User: The target is an EthD family reductase: MTAKLTMIYANPVDEEEFERRYKAHKELVSQVPDLLRAEYGKVFPKEDGTPRPRWRTADLYFADYDTAVAAFEHDNGMAVGRDAFDLATGGVEFLLSDIED

The starting design is a nanobody: QVQLQESGGGLVQPGGSLRLSCAASGFALSEYAMSWVRQAPGEGREWVSRIGGGSGNTYYADSVKGRFTIARDNVKNTLYLLMDSLKSDDTAVYYCARKEFRPRYGGTYDYWGQGTQVTVSS

Structure prediction before any mutation:
């Protein structure tokens, strides 16, 4: 069953600094082993004038659960996780999901 | 083998200061985000402060902003929490903890120290 790891970033303390650092973060993601594809979202502001519910999402796709786990136990995947904690001034959430058709 | 050992707690009067230390072994502090987390009697654990691994950026809970400072010494491989203007509400066991994403377990802290007691009373 195809699996994905989703990273959800809360609104950062400094938006411009986050965006500057996020460019390098995507490069680290590109080095994760067995990654099928990555999707990087920037969350839309809500039309009711309230702040964005979150800042950014990333969805990283793998062939299955065990492949995703192994990728994030590898040095390159661990580097992504550590960089996310460093980058995420407002916090980051990691969700590992089974993709249902 | 990874170890974290806190020290520097004690009894202090309101308005006083303390410096907590967390000696790390088995890894370099500069490679991981590290947090201070506290637990008051009968309460759950409360995040206090974090320092980023690579960046060294610091973050604080609203309850401690302006009073506490997180720092690290990469040569001594030691994390610090400098606490000023202490209040009775700061009474707790203080833990240092290493952040790591563990996909099988869902948690974001993989190693904890044993804790050090801070008591603020007149």
């Amino acid at each position: 069953m195809t699996a994905k790891l989703t990273m959800i970033y809360a609104n950062p303390v400094d938006e411009e600094e986050f965006e500057r650092r996020y460019k390098a973060h995507k490069e680290l993601v590109s080095q994760v082993p067995d990654l099928l594809r990555a999707e990087y979202g920037k969350v839309f502001p809500k039309e009711d004038g309230t702040p964005r519910p979150r800042w950014r999402t990333a969805d990283l796709y793998f062939a299955d659960y065990d492949t995703a786990v192994a990728a994030f136990e590898h040095d390159n995947g661990m580097a992504v996780g550590r960089d996310a904690f460093d980058l995420a001034t407002g916090g980051v959430e990691f969700l590992l999901s089974d993709i249902e058709d | 083998q990874v170890q974290l050992q806190e020290s520097g707690g004690g009894l202090v009067q309101p308005g006083g200061s303390l410096r907590l230390s967390c000696a790390a072994s088995g890894f370099a502090l500069s490679e991981y985000a590290m947090s201070w987390v506290r637990q008051a009697p009968g309460e759950g654990r409360e995040w206090v402060s974090r320092i980023g691994g690579g960046s060294g950026n610091t973050y604080y809970a609203d309850s401690v902003k302006g009073r506490f400072t997180i720092a690290r010494d990469n040569v001594k491989n030691t994390l610090y929490l400098l606490m000023d203007s202490l209040k009775s509400d700061d009474t707790a066991v203080y833990y240092c903890a290493r952040k790591e994403f563990r996909p099988r377990y869902g948690g974001t802290y993989d190693y904890w120290g044993q804790g050090t007691q801070v008591t603020v009373s007149s």

How does it sit?

Expert: Its CDR3 loop sets F101 against target L5, F72, F85 and F94. Binder P103 and R104 rest on target V69, and binder K99 and T108 on target F85. Binder E100 and R104 form salt bridges with target R82 and E73, respectively. In CDR1, Y32 hydrogen-bonds to target R82, while CDR2 reaches target D86 and T89. Numbering is sequential along each chain.

All structures and binding outcomes here are computed predictions, not measurements.

User: The first round swaps G52→N in CDR2, where glycine grazes target D86. Is binding preserved?

Expert: No, predicted binding is reduced. No reliable pose emerges, so it is only a guess that asparagine crowds the loop.

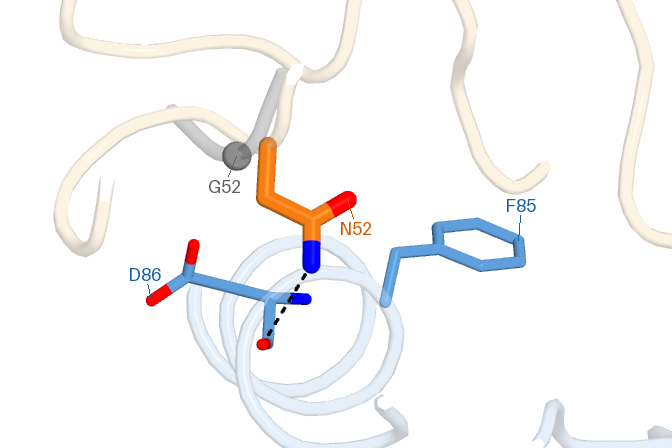
G52→N near target F85 and D86, with the old side chain gray, the new one orange and target residues blue. Only one of the repeated predictions is pictured each time, with dashes for its possible hydrogen bonds; only those that persist from model to model count as bonds in the text.

User: Binder G54 also just brushes target D86. Tell me whether G54→Y gains or loses affinity.

Expert: It loses predicted affinity, and its placement is uncertain. Glycine allows backbone turns that tyrosine disfavors, which may matter here.

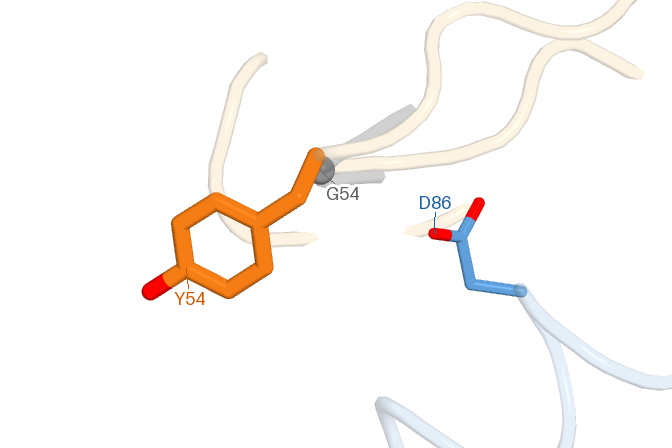
G54→Y beside target D86.

User: Binder G53 lightly touches target D86 too. Would dropping G53→A mean missing a better binder?

Expert: No, binding is expected to decline, so the starting design stays. There is no dependable pose, but perhaps even a methyl group disturbs this turn.

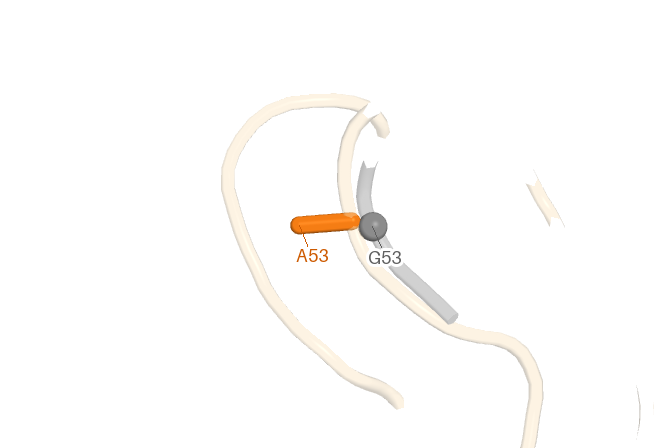
G53→A, with no target residue close enough to draw.

User: In CDR3, T108 leans on target F85. What would you expect T108→S to do to binding?

Expert: Probably strengthen it, and this becomes the best design so far. Serine keeps the hydroxyl, sheds a methyl and only skims target F85. The contacts don't explain the gain.

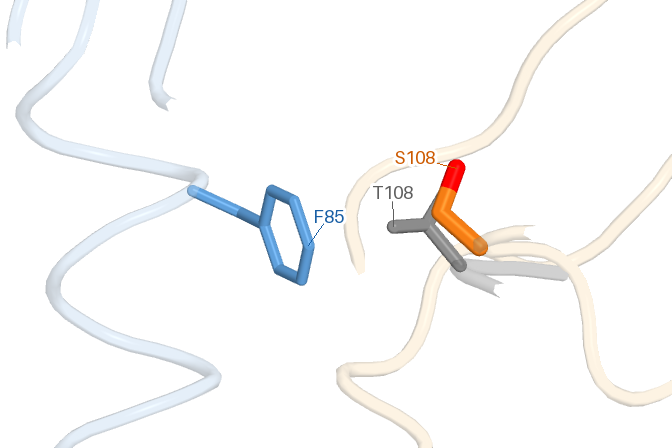
T108→S beside target F85.

User: With S108 carried forward, binder G54 still grazes target D86. Does G54→Y preserve binding now?

Expert: No, predicted binding falls sharply, again without a reliable pose. Losing on both backgrounds suggests that this turn accommodates a bulky ring poorly.

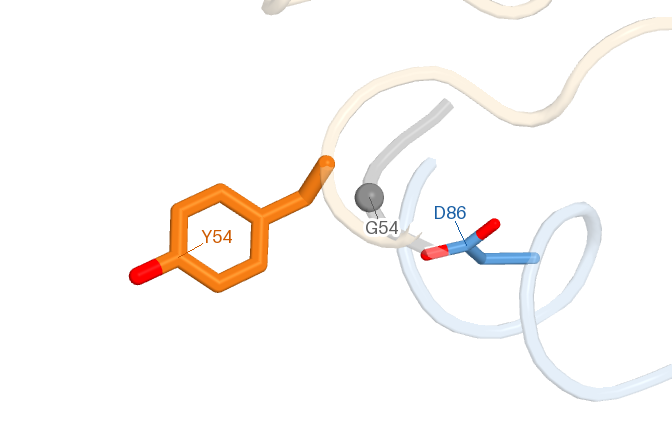
G54→Y on the S108 design, near target D86.

User: Binder S55 hydrogen-bonds to target D86 through both backbone and side chain. Does S55→N gain or lose affinity?

Expert: It is predicted to lose a great deal and cannot be placed with confidence. Serine's short hydroxyl may meet the carboxylate in a way that a longer amide cannot.

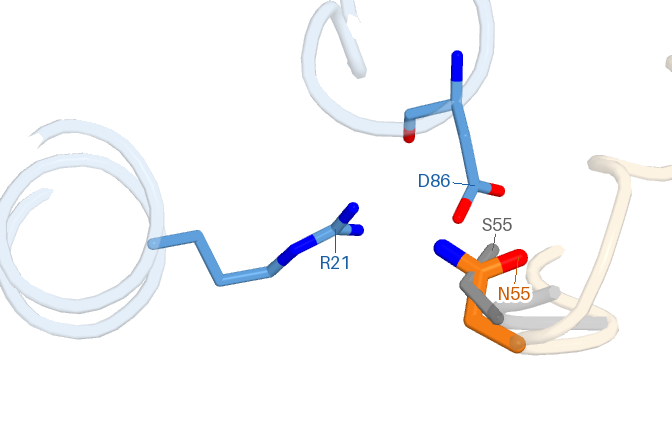
S55→N laid onto the earlier design's pose, near target R21 and D86.

User: I'm tempted to skip S108→R, at the serine skimming target F85. Would I miss a better binder?

Expert: No, modelled binding is much weaker. No trustworthy pose results; a long, charged arginine may simply not fit beside that ring.

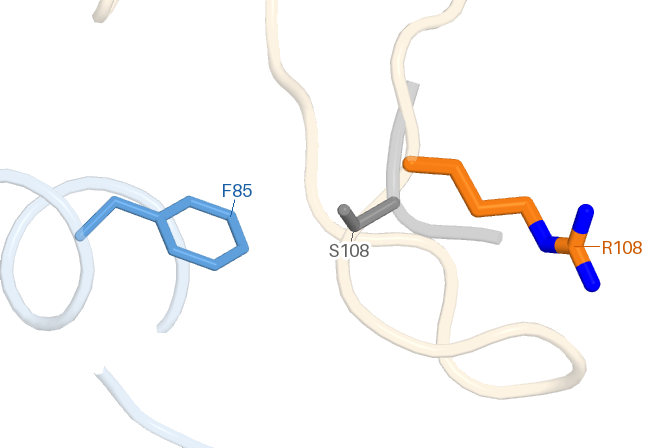
S108→R beside target F85.

User: Binder P103 rests on target V69. What should P103→I do to binding?

Expert: Probably weaken it greatly. The pose is unresolved, but isoleucine is also nonpolar, so proline's compact shape or backbone restraint may be what counts.

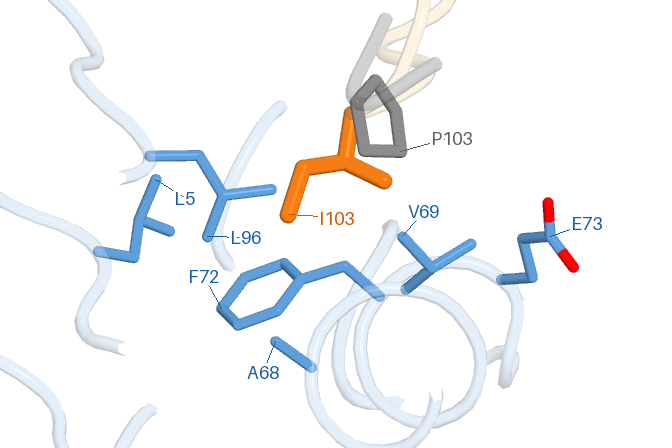
P103→I among target L5, V69, F72 and L96.

User: In CDR2, Y59 lies against target T89. Is binding preserved with Y59→N?

Expert: Preserved and greatly improved in the prediction, making Y59→N/T108→S the best design so far. Binder N59 contacts target V13 and hydrogen-bonds to the backbone of target T89. Binder A33 now meets target F85, and binder R50 gains hydrogen bonds to the target backbone at F85 and D86. The smaller amide plausibly lets this whole face settle closer.

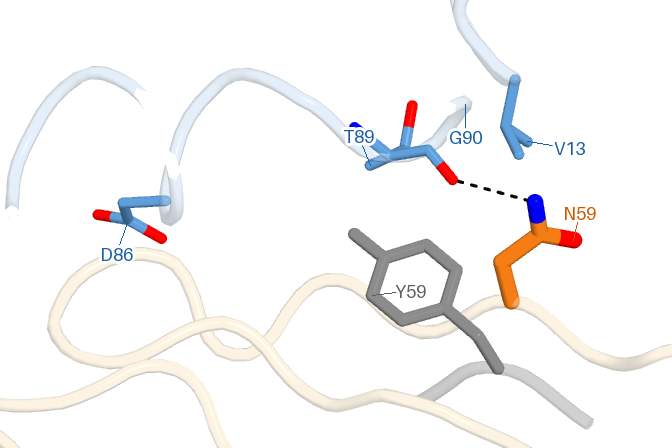
Y59→N near target V13, D86, T89 and G90.

User: In that design, binder P103 touches target V69 and F72. Does P103→L gain or lose affinity?

Expert: It loses heavily in predicted affinity. Leucine reaches target L5, F72 and F94, and the pose shifts. Binder E31, E100 and F101 gain contacts with target R82, M78 and G81, respectively, but the new contacts of binder A33 and R50 disappear. Proline probably holds CDR3 in a shape that lets the other loops seat.

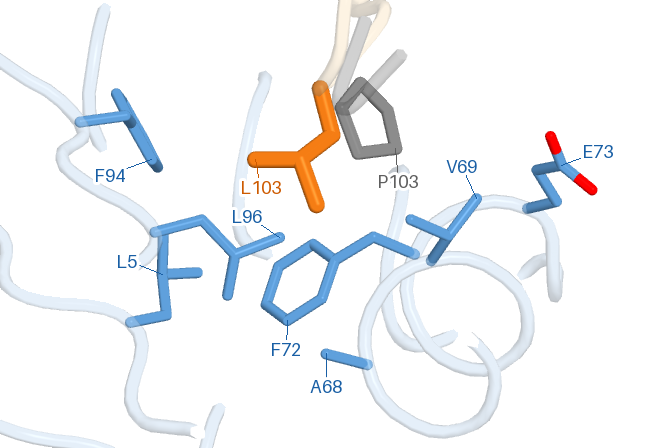
P103→L among target L5, V69, F72 and F94.

User: Binder F101 nestles among target L5, F72, F85 and F94. Would leaving out F101→Y cost me a better binder?

Expert: No, expected binding drops steeply, with no convincing pose. This greasy pocket likely offers little to repay burying a hydroxyl.

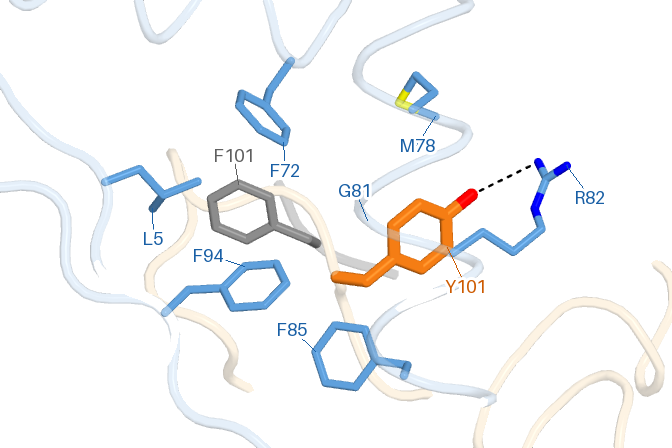
F101→Y among target L5, F72, F85 and F94.

User: Binder S108 now sits against target F85. What would you expect from reverting it with S108→T?

Expert: Probably weaker binding. Threonine makes no consistent target contact here. Serine is favored on both backgrounds, perhaps because threonine's branch hinders the loop from settling.

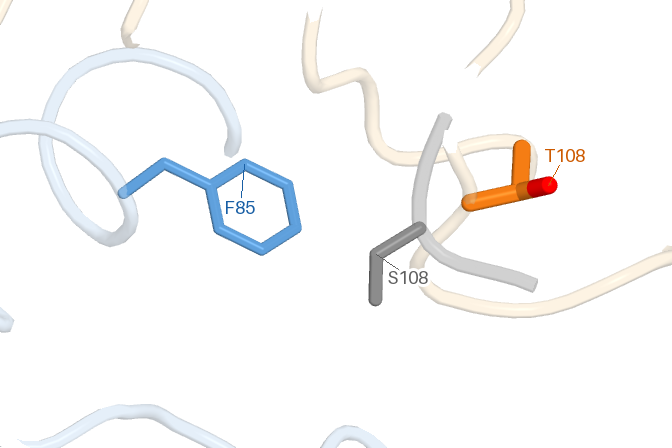
S108→T beside target F85.

User: S55→H replaces the serine doubly hydrogen-bonded to target D86. Is binding preserved?

Expert: No, it is predicted to weaken. Histidine leans on target R21, and binder N57 picks up target T89, but these contacts apparently don't repay the lost hydrogen bonds.

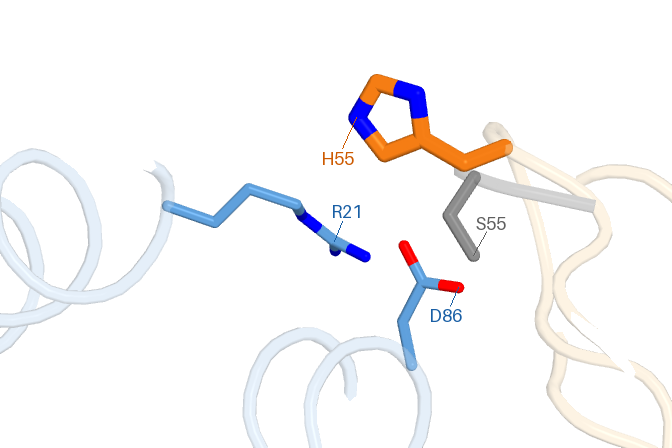
S55→H near target R21 and D86.

User: S108→G removes the side chain resting on target F85. Does affinity rise or fall?

Expert: Computed affinity falls. Glycine hardly reaches that ring, and binder E100 and F101 lose their packing against target R82 and F85, respectively. A small side chain here may steady CDR3.

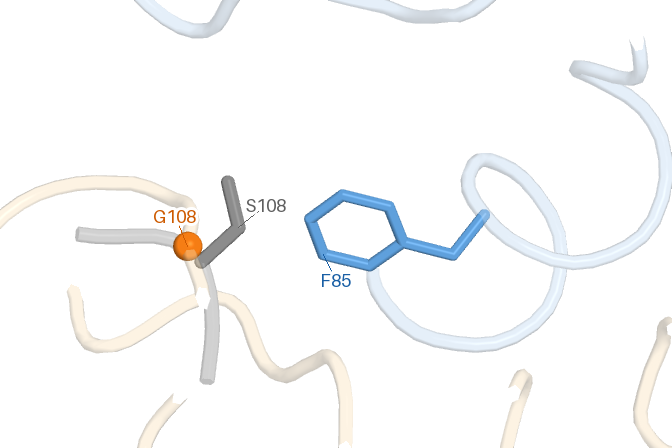
S108→G beside target F85.

User: I might drop F101→H, at the ring packed among target L5, F72, F85 and F94. Would I miss an improvement?

Expert: No, predicted binding is far weaker, and the placement is uncertain. Histidine, like tyrosine, adds polarity, which suggests the pocket prefers a wholly nonpolar ring.

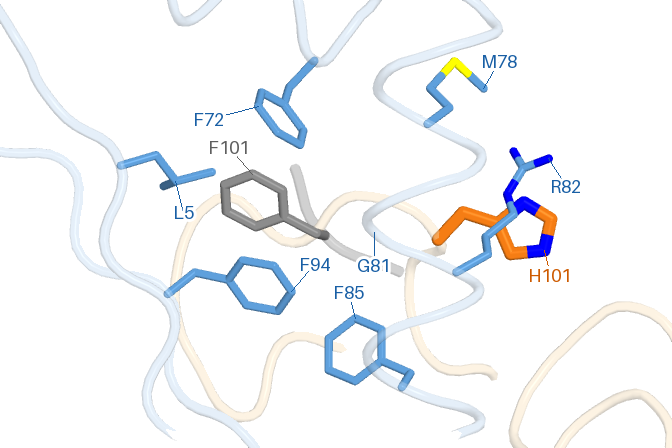
F101→H laid onto the earlier design's pose, among target L5, F72, F85 and F94.

User: Binder N59 touches target V13 and bonds to the backbone of target T89. What should N59→Q do to binding?

Expert: Probably weaken it a lot. Glutamine rests on target T89 but keeps neither interaction. Binder A33 loses target F85, and binder R50 loses its bond to target D86 and its packing against T89. One extra methylene seems to misplace the amide and prop this face away.

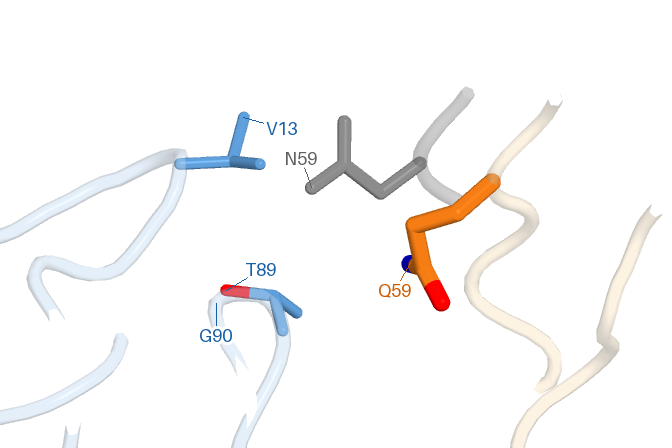
N59→Q near target V13, T89 and G90.

User: Does binding hold up with S55→D, again at the serine bonded to target D86?

Expert: No, modelled binding is greatly reduced. Aspartate forms a salt bridge with target R21 but lies near the like charge of target E17. The serine's bonds to target D86 vanish, as does one from the backbone of binder G54. Repulsion probably compounds those losses.

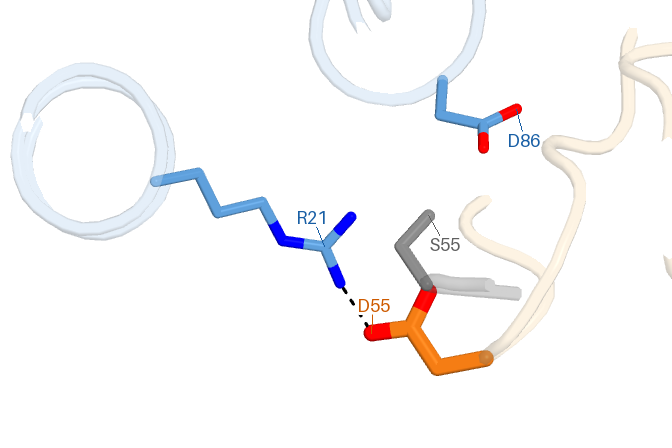
S55→D near target R21 and D86.

User: And does S55→M, at that same partner of target D86, gain or lose affinity?

Expert: It loses predicted affinity. Methionine only brushes target R21. Binder N57 gains contact with target T89, but binder G54 loses its bond to target D86, and binder E100 its packing against target R82. The missing hydroxyl again seems the likeliest cause.

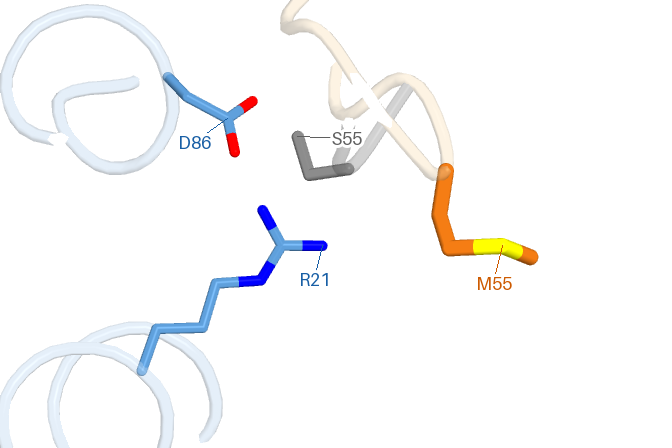
S55→M near target R21 and D86.

User: Which design is best overall?

Expert: Y59→N/T108→S, which has a confidently modelled interface and is predicted to bind far better than the start: QVQLQESGGGLVQPGGSLRLSCAASGFALSEYAMSWVRQAPGEGREWVSRIGGGSGNTNYADSVKGRFTIARDNVKNTLYLLMDSLKSDDTAVYYCARKEFRPRYGGSYDYWGQGTQVTVSS

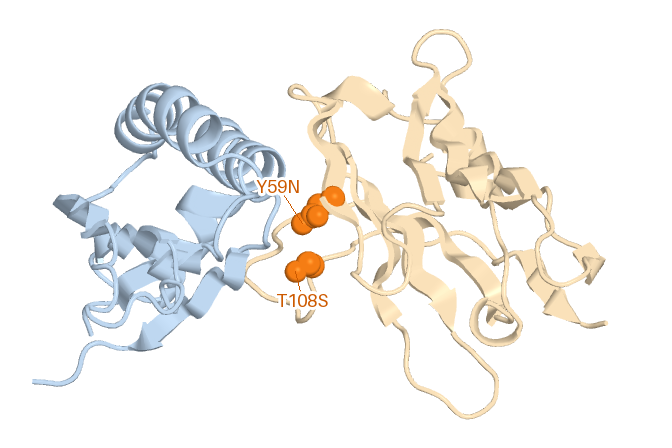
The final complex, with the target pale blue, the binder pale orange and the side chains from Y59→N/T108→S as orange spheres.

User: What does this target want from a binder?

Expert: The predictions favor a nonpolar ring at binder 101, filling the pocket of target L5, F72, F85 and F94. They also favor proline at binder 103, against target V69 and F72, and a small, unbranched serine at binder 108, beside target F85.

In CDR2, they favor glycines at 52 to 54 and serine at 55, with the backbone of 53 to 55 and the serine hydroxyl hydrogen-bonding to target D86. A short amide at binder 59 suits the backbone of target T89 and appears to help binder A33 and R50 engage. Binder Y32 and E100 pair with target R82, and binder R104 with target E73, though no swap tests them.

The predictions argue against polar rings at binder 101, larger aliphatic side chains at 103, added bulk in the glycine turn, longer side chains at 59, enlarging or removing the side chain at 108, and trading the hydroxyl at 55 for a larger or acidic group.